The surface this binder covers is built from helices and their adjoining loops, with a hydrophobic patch set among polar and charged side chains, many of them acidic. It belongs to a putative nucleic-acid-binding protein from Pseudomonadota.

Target sequence: MIGLDTNVLIRYIVQDDELQARLASDLIENQCSTENPAFINEITLCEIVWVLKRAYRYDKTVILTILKQLLSISEVCISSRTAAWAAYSDYEIGNADFSDYFIARINKKAGCPFTFTFDKKACQNGNFKLLSS

The binder, a 70-residue miniprotein, meets this surface with its first two helices and the loop after them.

Starting design: QSRAEFAAYFFVVLLEFVEDPEEKEKGIRIFLRARPNSLKAVERLLRKAREQGASEENISILEGFRKELQ

Modelled complex:
Amino acid sequence: MIGLDTNVLIRYIVQDDELQARLASDLIENQCSTENPAFINEITLCEIVWVLKRAYRYDKTVILTILKQLLSISEVCISSRTAAWAAYSDYEIGNADFSDYFIARINKKAGCPFTFTFDKKACQNGNFKLLSS
Amino acid sequence: QSRAEFAAYFFVVLLEFVEDPEEKEKGIRIFLRARPNSLKAVERLLRKAREQGASEENISILEGFRKELQ
């Protein structure tokens, strides 16, 4: 099992750099398998979403499609995949960032009944409570 | 899903977001140059594009690349 960082995954997904896309594609498509998967952790998954949104300016519908495909690939091992799918669903209907929903779902799996936040948009989700005076 | 098709899935989705035809063609050339067999790569893109319900514009552009490579 090999780990992939955010930049390798972005080059693979976007394919906007000939050399780096070639190197990333060869690694993922020819050297990774169900028996020897690529590993994506929680930090990397959140960073991918942030880069696609902020650097590439893709809209939420495109980002949701990319997330769904990443979470569906059996040759990719995703840390906390069940929480990531739950966060995907929260993000689909919510107005906060994907990372906010992923944080709350990871915390819920760890036994937290809710997550405090200052983000009013996140508080529309029942896994959050607003921290206020 | 075949691992050989993951980049094609992502690329076809992102291609629909590109508005400028010249930028579409530039992106396709980069994708194809990143592959050992450009004809197989464009055929894979076409298969995924049709499966995903890609626009007629993008199908036509990809078909043009396939014709050039045959």

All structures and changes in binding described here come from computation, not from measurement. Each design makes one substitution in the running best, which at first is the starting design.

In the binder's first helix, Phe10 lies against the target's Tyr12, Ile13, Ile66, Gln69 and Leu70. What does Phe10Pro do?

Prediction: This design is expected to be a far weaker binder, and it has no reliable placement on the target. Proline removes the aromatic ring and lacks the backbone NH a helix needs, so it probably damages both packing and fold.

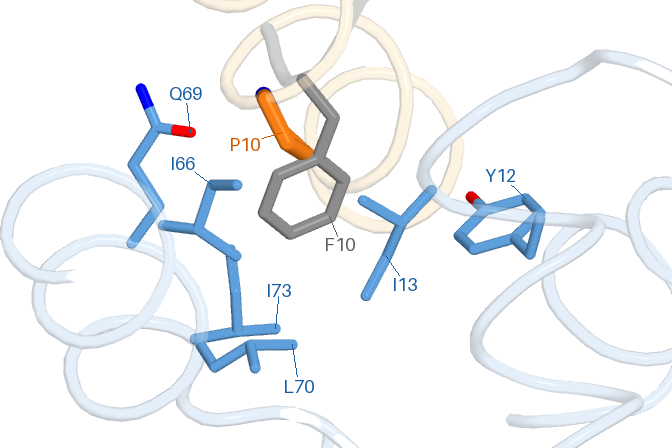
Phe10Pro, with the old side chain gray, the new one orange, and target residues including Tyr12, Ile13 and Ile66 blue. Here and below, any dashes link polar atoms that lie close in one sampled model; the text follows the consensus of the predictions, so the two can differ.

Near the start of that helix, Arg3 touches the target's Glu29 and Glu75 and hydrogen-bonds to the Glu29 backbone. How does Arg3Lys compare?

Prediction: A weaker binder is expected. Lysine keeps those contacts and adds hydrogen bonds with the target's Tyr12 and Cys32, while binder Arg33 gains a salt bridge to target Glu18. However, binder Phe10 and Ile30 lose target Tyr12 and Asp17 respectively, which may outweigh the gains.

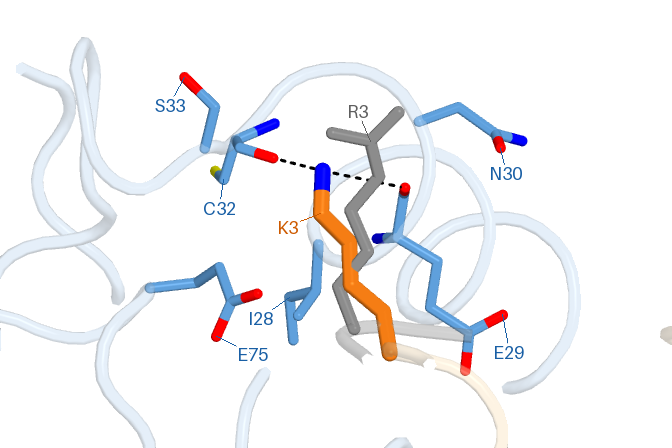
Arg3Lys beside the target's Glu29, Cys32 and Glu75.

What if Arg3Asn instead puts a short, neutral amide by those target glutamates?

Prediction: This too is expected to be a weaker binder than the start. Asparagine touches both glutamates and hydrogen-bonds with the target's Tyr12 and Ile28. The cost may again lie elsewhere, as binder Ala7 loses its hydrogen bond to Tyr12, and Phe10 and Ile30 lose the same contacts as before.

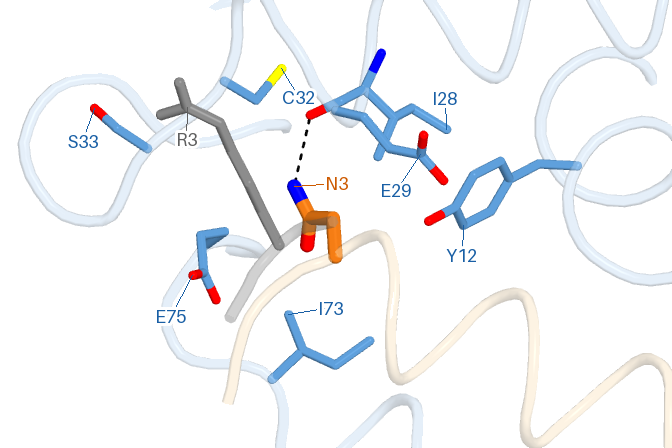
Arg3Asn with the target's Tyr12, Ile28, Glu29 and Glu75.

Next door, the binder's Ala4 only grazes target Glu29. What follows from Ala4Thr?

Prediction: The design is expected to be a weaker binder. Threonine settles against Glu29, but binder Arg3 lets go of that residue, and binder Ile30 leaves target Asp16. Threonine's branching near the backbone suits helices poorly, which may contribute.

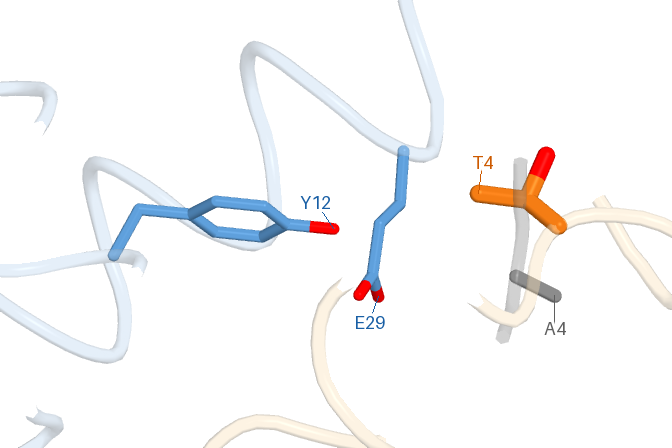
Ala4Thr near the target's Tyr12 and Glu29.

Phe11, midway along the binder's first helix, rests on target Gln15. How does the added hydroxyl of Phe11Tyr fare?

Prediction: An about equally strong binder is expected, so phenylalanine stays. Tyrosine only brushes the target's Ile13, Val14 and Gln15, suggesting that close packing here contributes little.

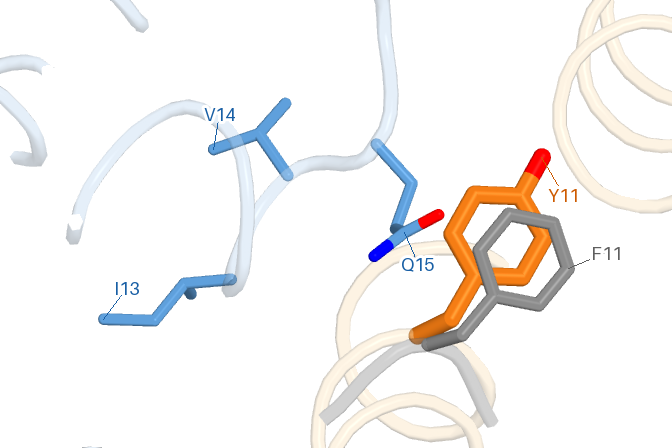
Phe11Tyr alongside the target's Ile13, Val14 and Gln15.

Return to binder Ala4, at the fringe of target Glu29. What does Ala4Lys bring?

Prediction: It is expected to be neither a stronger nor a weaker binder, and is not kept. Lysine takes up contact with Glu29 as binder Arg3 gives it up, plausibly an even trade. Since threonine also displaces Arg3, that loss alone seems not to decide the outcome.

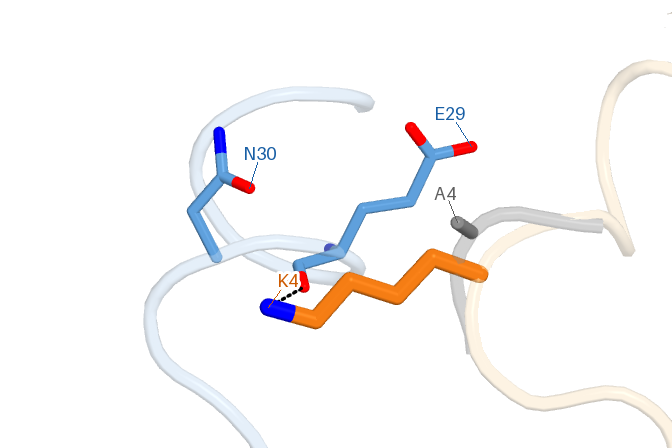
Ala4Lys next to the target's Glu29 and Asn30.

Farther along the binder's first helix, Phe17 leans on the target's Arg57 and Tyr58. What happens with Phe17Gln?

Prediction: This design is expected to be a stronger binder and becomes the running best. Glutamine keeps Tyr58 and exchanges Arg57 for target Val62, while binder Ala34 gains contact with target Glu18. A flexible polar side chain may suit this edge of the site better than a bulky ring.

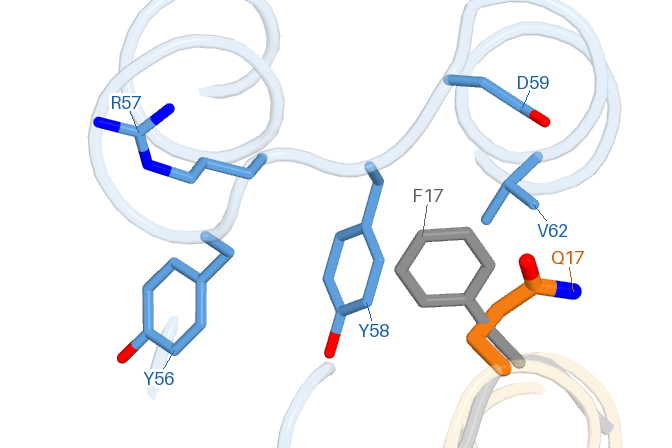
Phe17Gln among the target's Arg57, Tyr58 and Val62.

In the binder's second helix, Phe31 sits against Gln15 in a target loop. Where does Phe31Pro lead?

Prediction: A far weaker binder than the running best is expected, with no dependable bound arrangement. Proline probably distorts this helix, so the result says little about the value of the ring itself.

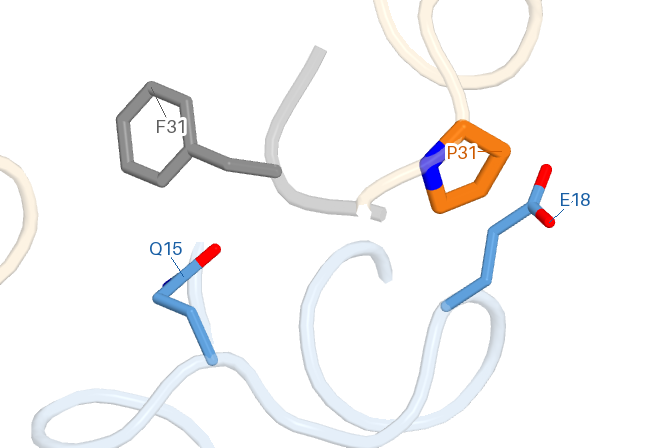
Phe31Pro, laid onto the earlier design's pose, with the target's Gln15 and Glu18.

Its neighbor Ile30 lies along the target's acidic Asp16, Asp17 and Glu18. What should we make of Ile30His?

Prediction: The histidine design is expected to be a weaker binder. Its ring merely skims the target's Gln15 and Glu18. Histidine is mostly uncharged at neutral pH, so it probably offers too little attraction to repay the lost packing.

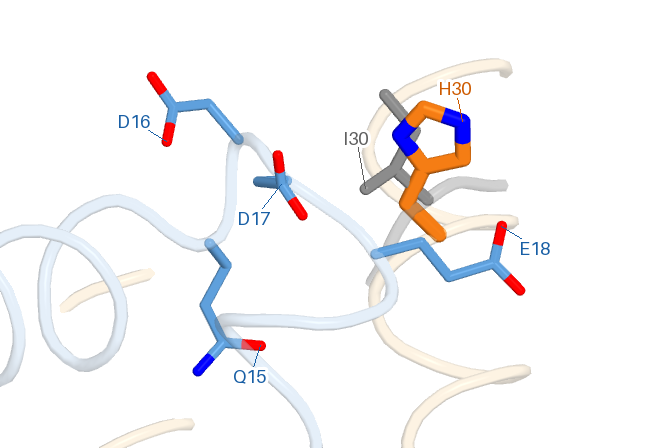
Ile30His facing the target's Gln15, Asp16, Asp17 and Glu18.

And Ile30Leu, which replaces the isoleucine on that acidic stretch with its isomer?

Prediction: Again a weaker binder is expected. Leucine retains only target Asp16. Together with histidine, this suggests that isoleucine's particular shape matters, beyond its size or hydrophobicity.

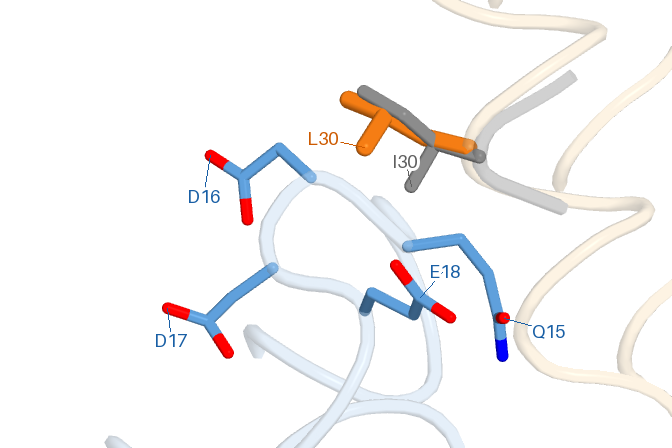
Ile30Leu by the target's Asp16, Asp17 and Glu18.

In the running best, binder Arg3 still touches the target's Glu29 and Glu75. What is the effect of Arg3Ala?

Prediction: The result is expected to be a stronger binder, and Ala3 joins Gln17 in the running best. Its backbone hydrogen-bonds to the target's Tyr12 and Glu75, and binder Gln1 gains hydrogen bonds with target Ser74. Binder Ala7 loses its bond to Tyr12, and Phe10 leaves target Tyr12 and Leu70. A side chain smaller than arginine, lysine or asparagine may let the binder's backbone settle against this target loop.

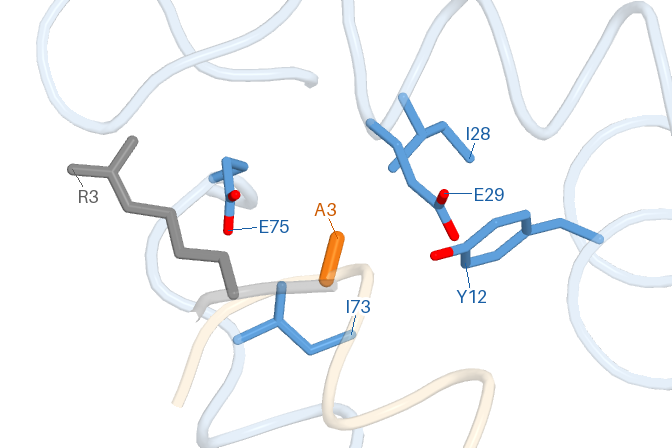
Arg3Ala, with the old binder laid onto the new pose, near the target's Tyr12, Glu29 and Glu75.

Ala34, in the binder's second helix, nestles against Ala21 and Arg22 of a target helix. How does Ala34Trp turn out?

Prediction: It is expected to be a far weaker binder, and no convincing complex emerges. The likely reason is that these closely approaching helices leave no room for an indole ring.

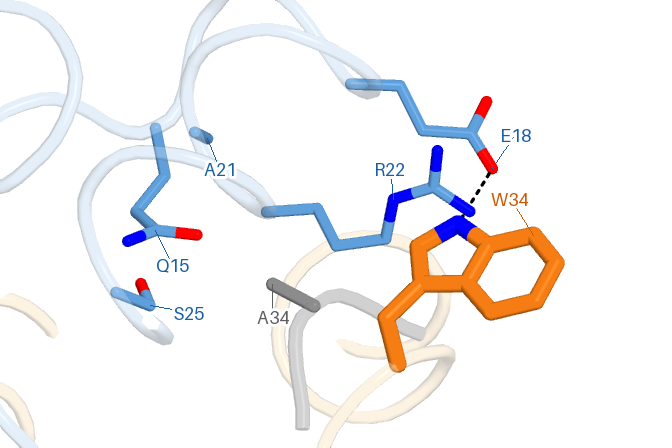
Ala34Trp with the target's Glu18, Ala21, Arg22 and Ser25.

The backbone of binder Ala3 now bonds to the target's Tyr12 and Glu75. What comes of Ala3Asp?

Prediction: A weaker binder is expected. Aspartate makes no lasting contact, and binder Gln1 loses its bonds to target Ser74, although some earlier contacts along the first helix return. Repulsion from the target's Glu29 and Glu75 is a plausible cause.

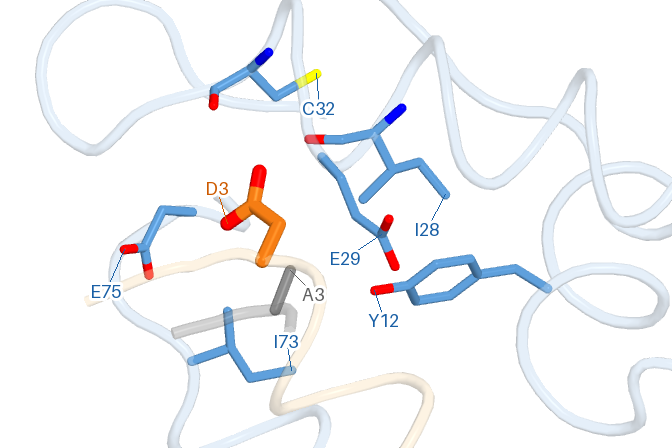
Ala3Asp amid the target's Tyr12, Glu29 and Glu75.

Binder Phe10 by now contacts the target's Ile13, Val62 and Ile66. What does Phe10Ile do there?

Prediction: This design is expected to be a far stronger binder and becomes the running best. Isoleucine fits against the target's Thr65, Ile66 and Gln69, while binder Gln17 and Ile30 regain target Val62 and Asp16 respectively. A compact hydrophobic side chain may seat both helices better while, unlike proline, preserving backbone hydrogen bonding.

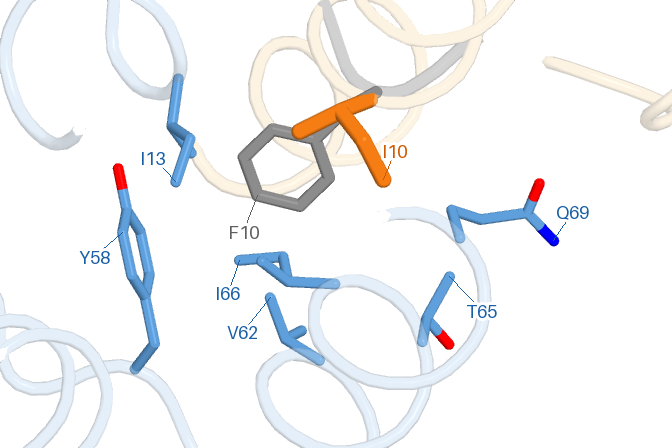
Phe10Ile among the target's Ile13, Val62, Thr65, Ile66 and Gln69.

Binder Ala4 now rests on target Glu29. How does Ala4Leu compare?

Prediction: A binder of similar strength is expected, and alanine stays. Leucine touches the same glutamate and finds no new partner, so its extra bulk probably faces solvent.

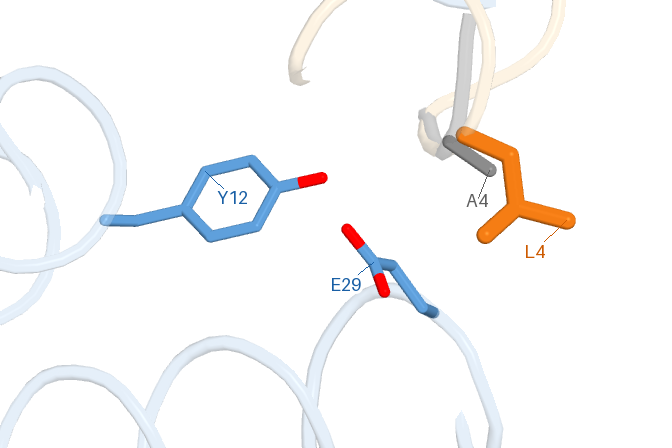
Ala4Leu beside the target's Tyr12 and Glu29.

Arg33, in the binder's second helix, forms a salt bridge with target Glu18. What about Arg33Lys?

Prediction: The design is expected to be about as strong a binder as the running best, which keeps arginine. Lysine makes the same salt bridge, suggesting that either positive side chain serves.

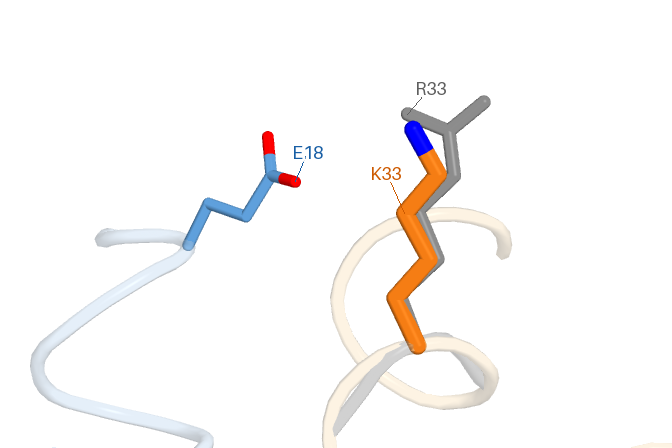
Arg33Lys opposite the target's Glu18.

The best design overall carries Arg3Ala + Phe10Ile + Phe17Gln and is expected to be a far stronger binder than the start.

Final design: QSAAEFAAYIFVVLLEQVEDPEEKEKGIRIFLRARPNSLKAVERLLRKAREQGASEENISILEGFRKELQ

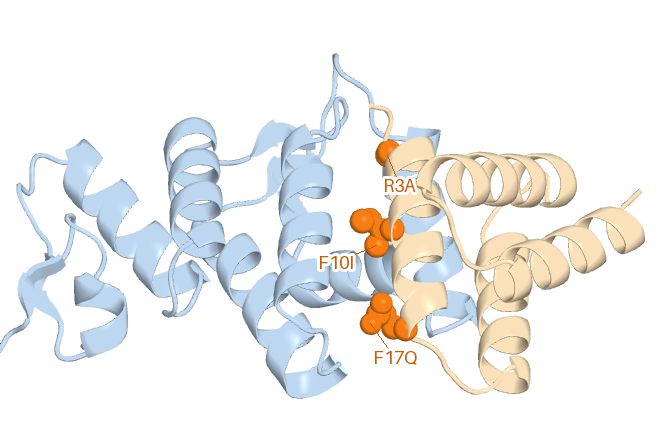
The whole final complex, with the target pale blue, the binder pale orange, and the side chains that differ from the start as orange spheres.

So what does this target want from a binder? The predictions favor a first helix that covers the hydrophobic patch, with the binder's Phe6 and Ala7 on target Tyr12 and, above all among the substitutions tried, a compact isoleucine at position 10 against target Thr65, Ile66 and Gln69. They favor glutamine at binder position 17, beside target Tyr58 and Val62, and alanine at position 3, where the binder's opening residues hydrogen-bond to the target loop holding Ser74 and Glu75.

On the binder's second helix, they favor isoleucine at 30 along the acidic stretch and a small residue at 34, and accept arginine or lysine at 33. Just beyond, binder Arg35 forms a modelled salt bridge with target Glu29. Binder position 11 accepts phenylalanine or tyrosine, and position 4 alanine, lysine or leucine. The predictions argue against proline in either helix, tryptophan at 34, histidine or leucine at 30, threonine at 4, and lysine, asparagine or aspartate at 3.